Scientist: How does a small helical binder grip a surface crowded with lysines and arginines, whose charges are already comfortable in water? That is the problem posed by this site on a type II toxin-antitoxin system RelE/ParE family toxin from Pseudomonadota.

The target is: MTYSLDFDARALKEWQKLGDTLRQQLKKKLVEVLNNPRIEANRLHGLPDCYKIKLHSSGYRLVYQVIDQEVTVFVVAVDKRERDQAYRKASERLVQR

The starting binder, 86 residues long, is: PEEEIRRIRRKLRRARRLLRRFERSGGDPEDKSEVKTFLDEIYDLISNLYDRFGADEEIDRKIDELYDELEDLYLDFYRIIREARQ

Here is the predicted structure of the unmutated complex.
Amino acid sequence: MTYSLDFDARALKEWQKLGDTLRQQLKKKLVEVLNNPRIEANRLHGLPDCYKIKLHSSGYRLVYQVIDQEVTVFVVAVDKRERDQAYRKASERLVQR
Amino acid sequence: PEEEIRRIRRKLRRARRLLRRFERSGGDPEDKSEVKTFLDEIYDLISNLYDRFGADEEIDRKIDELYDELEDLYLDFYRIIREARQ
């Protein structure tokens, strides 16, 4: 089963600001996730049904939520690893959804 | 670098205990400030370790694990803040 991909509006802006290389690297990993999005090793226990994709060399990460009722992988935040930035953004954005 | 990694792991365990106290307190501002400061201190220690040893593949893998543990702690911190507002 292949999940649809959707973005929080703020996460989409973050995605669009990425350099082309970083965006393509994250996109490749995102496409792989759409076929099986619940990878326990990547789960973020402080957020409901959320998982991460990370680019080790650049320090960027993408946080997504799996919404089974909509068959959707919902991208919540795309940010560079910098203390709590990505996690704070993801936490705030999920409350508003 | 192994001794520093062990020290950071001990700090991560202490951070978990501080988070539990913060949660039990229902969001006490002093506990909140203490947890945030300590998590940021741990981040700075891991970042410094990465700057010095990140090219070593084995050490880099351990550093990545430390970052992942810290990430979970930050997320719990913000979860507790959200729940305390209710």

Colleague: It offers acidic side chains to those charges and tyrosines to the carbon-rich surfaces nearby, using its second and third helices. All structures and outcomes here are computed, not measured.

Scientist: For the first round, how would binding shift if the binder took on D64→E/Y78→D?

Colleague: It would likely weaken, and no reliable bound arrangement emerges. Binder D64 pairs with target K54, while Y78 hydrogen-bonds to target D84 and lies against R88 and S91. Glutamate keeps the charge but lengthens its reach; aspartate at 78 removes a ring and may repel D84. Either could be responsible.

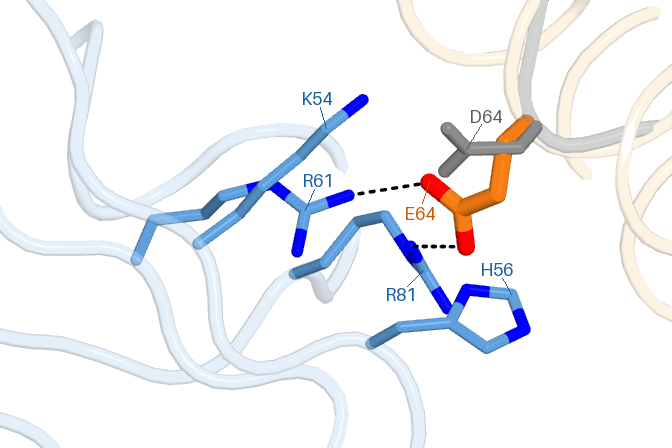
D64→E near target K54, H56, R61 and R81, with the old side chain gray, the new one orange and target residues blue. These views use one predicted model apiece and draw its polar contacts as dashes; the description keeps to bonds found in a majority of the models.

Scientist: Is E3→G/R82→I likely to hurt the interaction?

Colleague: No, it should help, making this the best design so far. Position 3 has no lasting target contact either way. Isoleucine at 82 gives up arginine's hydrogen bonds to target G46 and S91 but rests against S91 and V95. Less positive charge may suit this basic target, though neither replacement is tested alone.

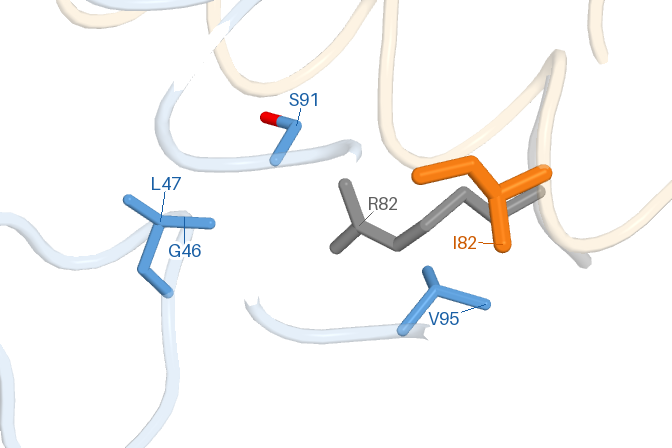
R82→I near target G46, L47, S91 and V95.

Scientist: What is your estimate for Y74→M/Y78→L?

Colleague: Binding weakens sharply, by this estimate, with no dependable placement of the binder. The two tyrosines cover target R83, D84, Y87 and R88. The replacements remain hydrophobic but lack flat rings and the hydroxyl that bonds to D84, suggesting that greasiness alone is insufficient.

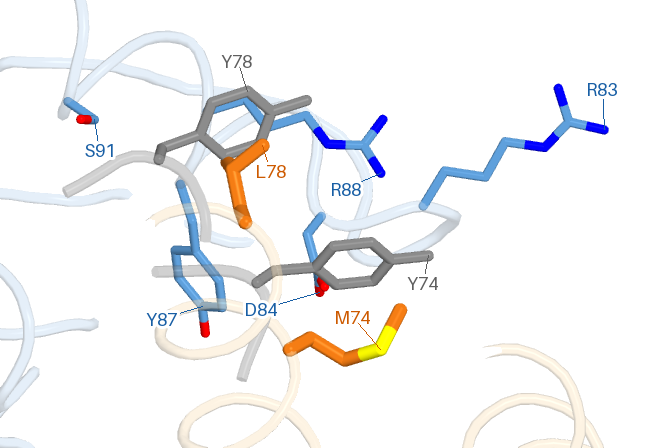
Y74→M/Y78→L near target R83, D84, Y87 and R88.

Scientist: How would binding shift with E71→D/L75→A?

Colleague: It would probably strengthen, so both are carried forward. The shorter aspartate keeps the salt bridges to target K52 and R61 and the hydrogen bond to Y87. Alanine touches only target L44, where leucine also reaches L47 and Y87. Smaller side chains may let the helix settle better; elsewhere, binder K36 now meets target D84 and binder Y50 meets H56.

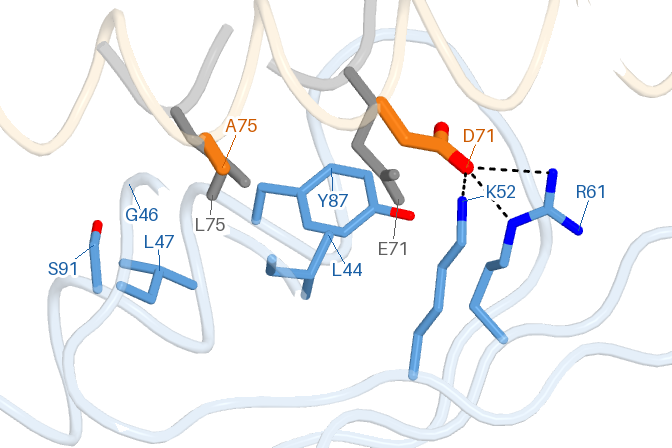
E71→D/L75→A near target L44, K52, R61 and Y87.

Scientist: Would Y67→M/I82→V hurt?

Colleague: Yes, probably severely. Methionine keeps the tyrosine's contact with target R81 but not H56, and binder D64 loses its hydrogen bond to H56. Valine touches the same target residues as isoleucine, so I suspect the missing ring.

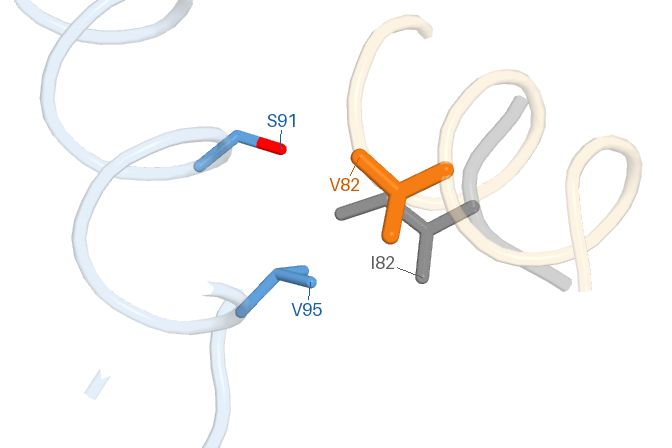
I82→V near target S91 and V95.

Scientist: Does Y67→H/A75→M strengthen, weaken or preserve binding?

Colleague: It greatly weakens it in the prediction, leaving the binder's position uncertain. Histidine offers target H56 and R81 a smaller, more polar ring, and methionine may crowd the spot where alanine meets target L44.

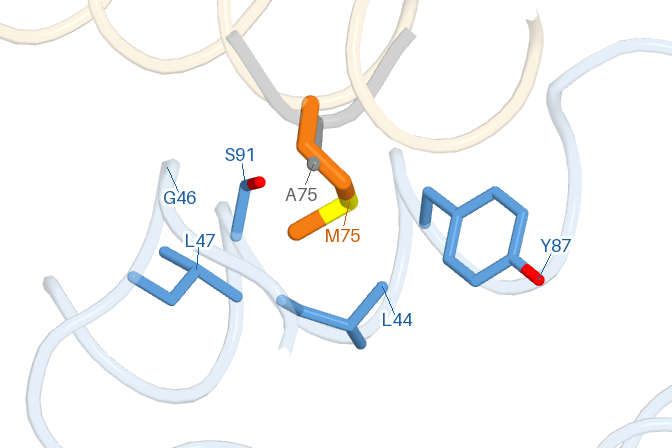
A75→M near target L44, G46, L47 and Y87.

Scientist: What would D68→Y/D72→N do?

Colleague: Binding would likely fall steeply, and no convincing complex forms. Binder D68 bridges target K52 and K54, while D72 hydrogen-bonds to the backbone and side chain of target H45. Both replacements remove negative charge, and tyrosine cannot form those salt bridges.

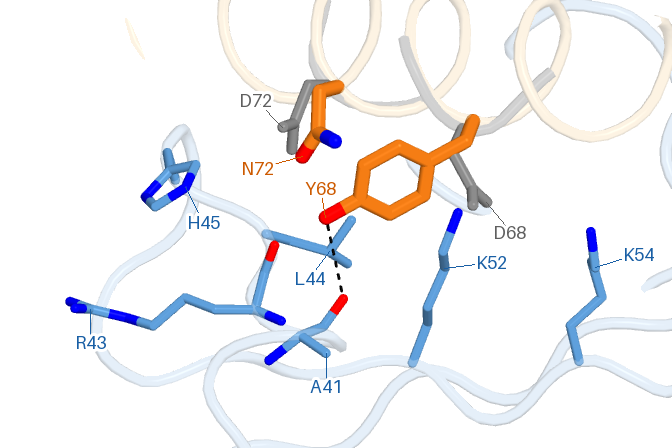
D68→Y/D72→N near target H45, K52 and K54.

Scientist: Is D76→V likely to hurt?

Colleague: No, it should help, and it joins the best design so far. Aspartate only grazes target G46, whereas valine sits against it. Glycine leaves backbone exposed and offers no charged partner, which plausibly favors a compact nonpolar neighbor.

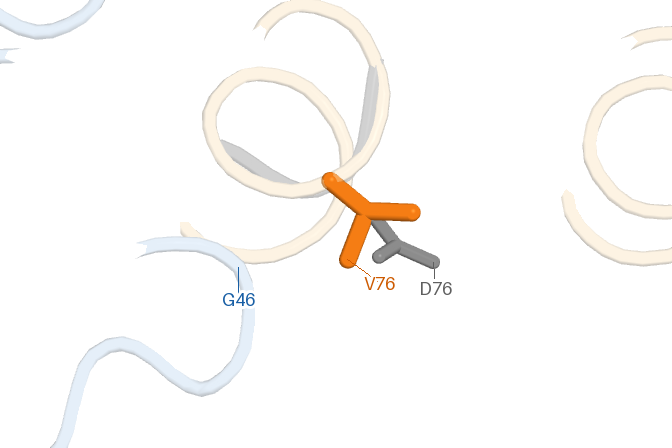
D76→V near target G46.

Scientist: Your estimate for T37→A?

Colleague: Binding is about the same, by this estimate. Neither side chain at this second-helix position engages the target consistently, and threonine stays.

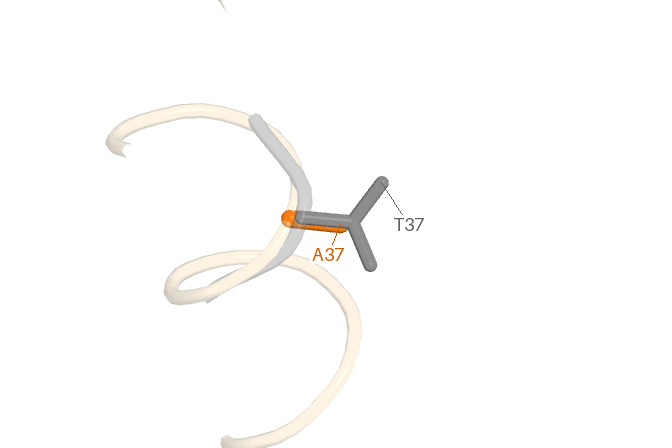
T37→A, with no target residue close enough to draw.

Scientist: How would binding respond to D60→N/Y67→V?

Colleague: It would likely weaken a great deal. Position 60 has no persistent contact before or after, and valine still touches target R81, so the contacts explain little. Lost charge or a smaller surface against the arginine could matter.

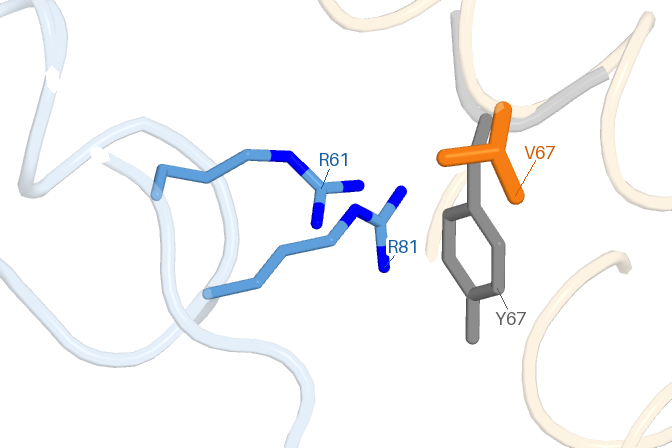
Y67→V near target R61 and R81.

Scientist: Would Y43→S/Y50→E harm the interaction?

Colleague: Yes, the predicted harm is large. Serine loses tyrosine's contact with target E82 but hydrogen-bonds to the backbone of R83. Binder Y50 only skims target H56, S57 and R81, while glutamate forms a salt bridge with R81. New polar contacts need not repay the cost of shedding water and losing rings.

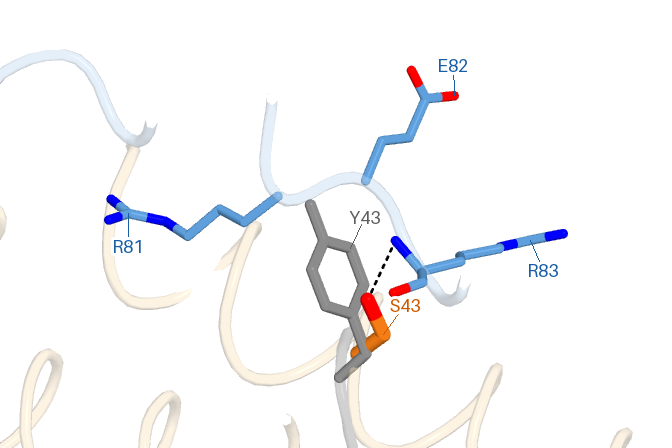
Y43→S near target R81, E82 and R83.

Scientist: Does D60→N/D64→Q strengthen, weaken or preserve binding?

Colleague: It weakens it greatly, by this estimate. Both amides reach target H56, N60 through a new hydrogen bond, but D64's salt bridge to target K54 disappears. Neutral lookalikes seem a poor substitute for these acids.

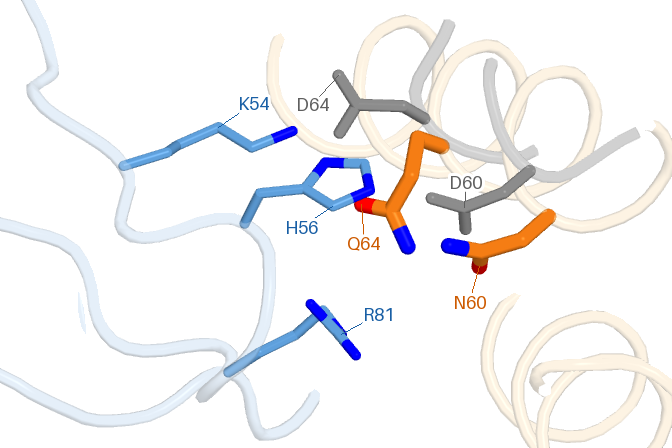
D60→N/D64→Q near target K54, H56 and R81.

Scientist: And if the binder took on D68→Q/Y74→A?

Colleague: Binding would probably drop sharply, with no trustworthy pose. Glutamine removes the charge shared by target K52 and K54, and alanine removes the ring lying across target R83, D84 and Y87. Their separate costs are unknown.

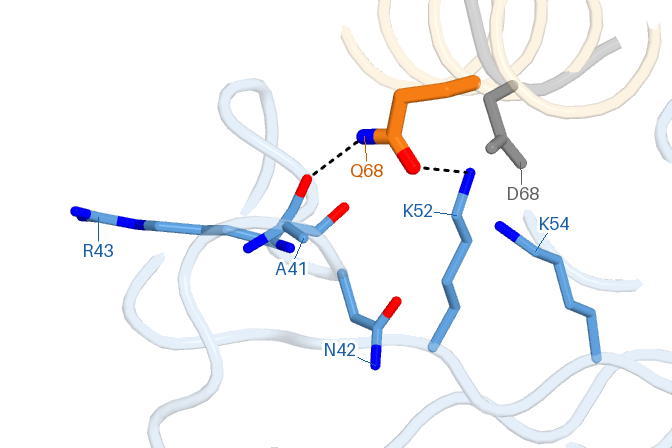
D68→Q near target R43, K52 and K54.

Scientist: Is Y43→Q/D72→T likely to hurt?

Colleague: Yes, it likely hurts badly, and the docking becomes uncertain. Glutamine replaces the ring against target E82 and R83, while threonine may be unable to reproduce aspartate's hydrogen bonds to target H45.

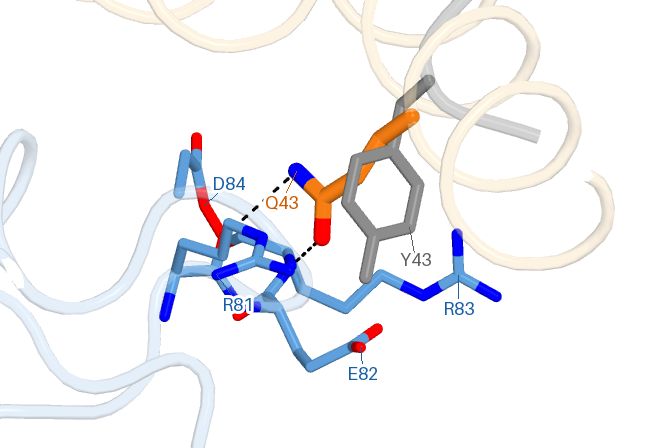
Y43→Q near target R81, E82, R83 and D84.

Scientist: Your estimate for Y67→E/I82→F?

Colleague: Much weaker predicted binding. Glutamate trades contact with target R81 for a salt bridge to R61 and a hydrogen bond to H56. Phenylalanine keeps target V95 but loses S91, and contacts shift along the binder's second helix. An extra acid apparently cannot make up for these disturbances.

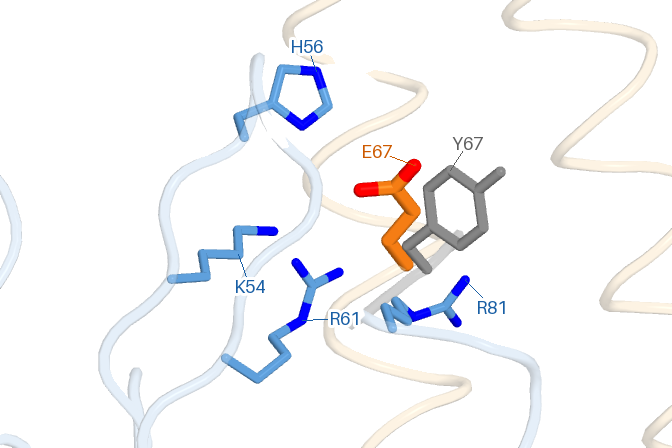
Y67→E near target K54, H56, R61 and R81.

Scientist: How would binding shift with Y43→S/R79→G?

Colleague: It would probably strengthen greatly, giving a new best design so far. Serine again bonds to the backbone of target R83. Binder R79 presses on target G46, whereas glycine just brushes G46 and L47, and binder Y50 gains a hydrogen bond to the backbone of target S57. Removing a bulky cation may ease the approach. Since the same serine fares poorly alongside Y50→E, its partner replacement evidently matters.

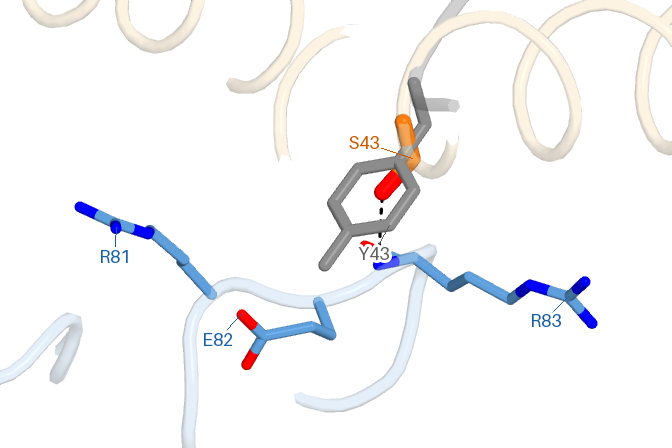
Y43→S near target R81, E82 and R83.

Scientist: Would D40→E/S43→K hurt?

Colleague: Yes, probably by a lot. Glutamate loses aspartate's contact with target R83 and remains near the like-charged D84. Lysine bonds to the backbone of target E82 instead of R83. Two salt bridges also vanish, binder D44 to R83 and binder K36 to D84, suggesting that the longer side chains disrupt the fit around this loop.

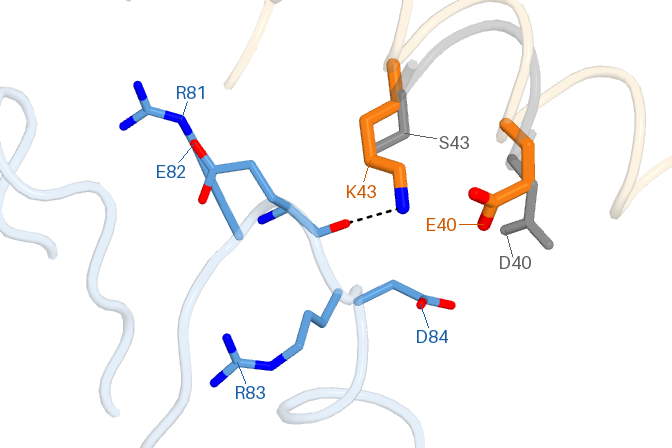
D40→E/S43→K near target R81, E82, R83 and D84.

Scientist: Does Y50→H/Y67→F strengthen, weaken or preserve binding?

Colleague: It roughly preserves it, by this estimate, so neither is kept. Histidine hydrogen-bonds to target R81 in place of tyrosine's bond to S57. Phenylalanine lies against target R81 and H56, suggesting that the ring at 67 matters more than its hydroxyl.

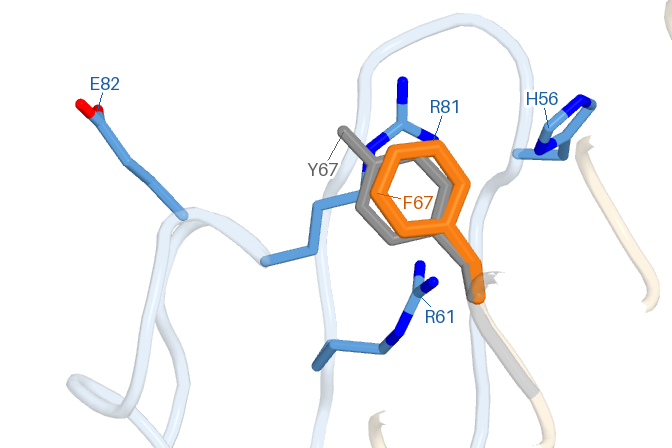
Y67→F near target H56, R61, R81 and E82.

Scientist: Which design comes out best overall?

Colleague: The one carrying E3→G/Y43→S/E71→D/L75→A/D76→V/R79→G/R82→I. It has a confidently modelled interface and is predicted to bind far better than the start.

Its sequence is: PEGEIRRIRRKLRRARRLLRRFERSGGDPEDKSEVKTFLDEISDLISNLYDRFGADEEIDRKIDELYDELDDLYAVFYGIIIEARQ

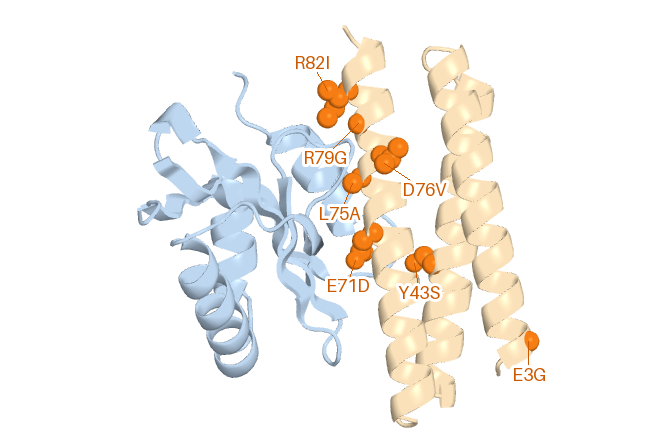
The final complex, with the target pale blue, the binder pale orange and side chains that differ from the start as orange spheres.

Scientist: So what does this target want from a binder?

Colleague: The predictions favor acids on the third helix: binder D64, D68 and D71 facing target K52, K54 and R61, with D60 at H56 and D72 at H45. They favor a six-membered aromatic ring at binder 67 against target R81, and tyrosines at 74 and 78 over target R83 to S91. Near target L44 to L47, they favor compact, uncharged residues at binder 75, 76 and 79, followed by isoleucine at 82 against target S91. On the second helix, binder K36, D40, S43 and D44 hold target R83 and D84.

Most replacements come in pairs, so individual assignments remain inferences. Still, the predictions argue against neutralizing those acids, stripping the third helix of its rings, or lengthening the side chains at binder 40 and 43 together, even when a new hydrogen bond or salt bridge appears in exchange.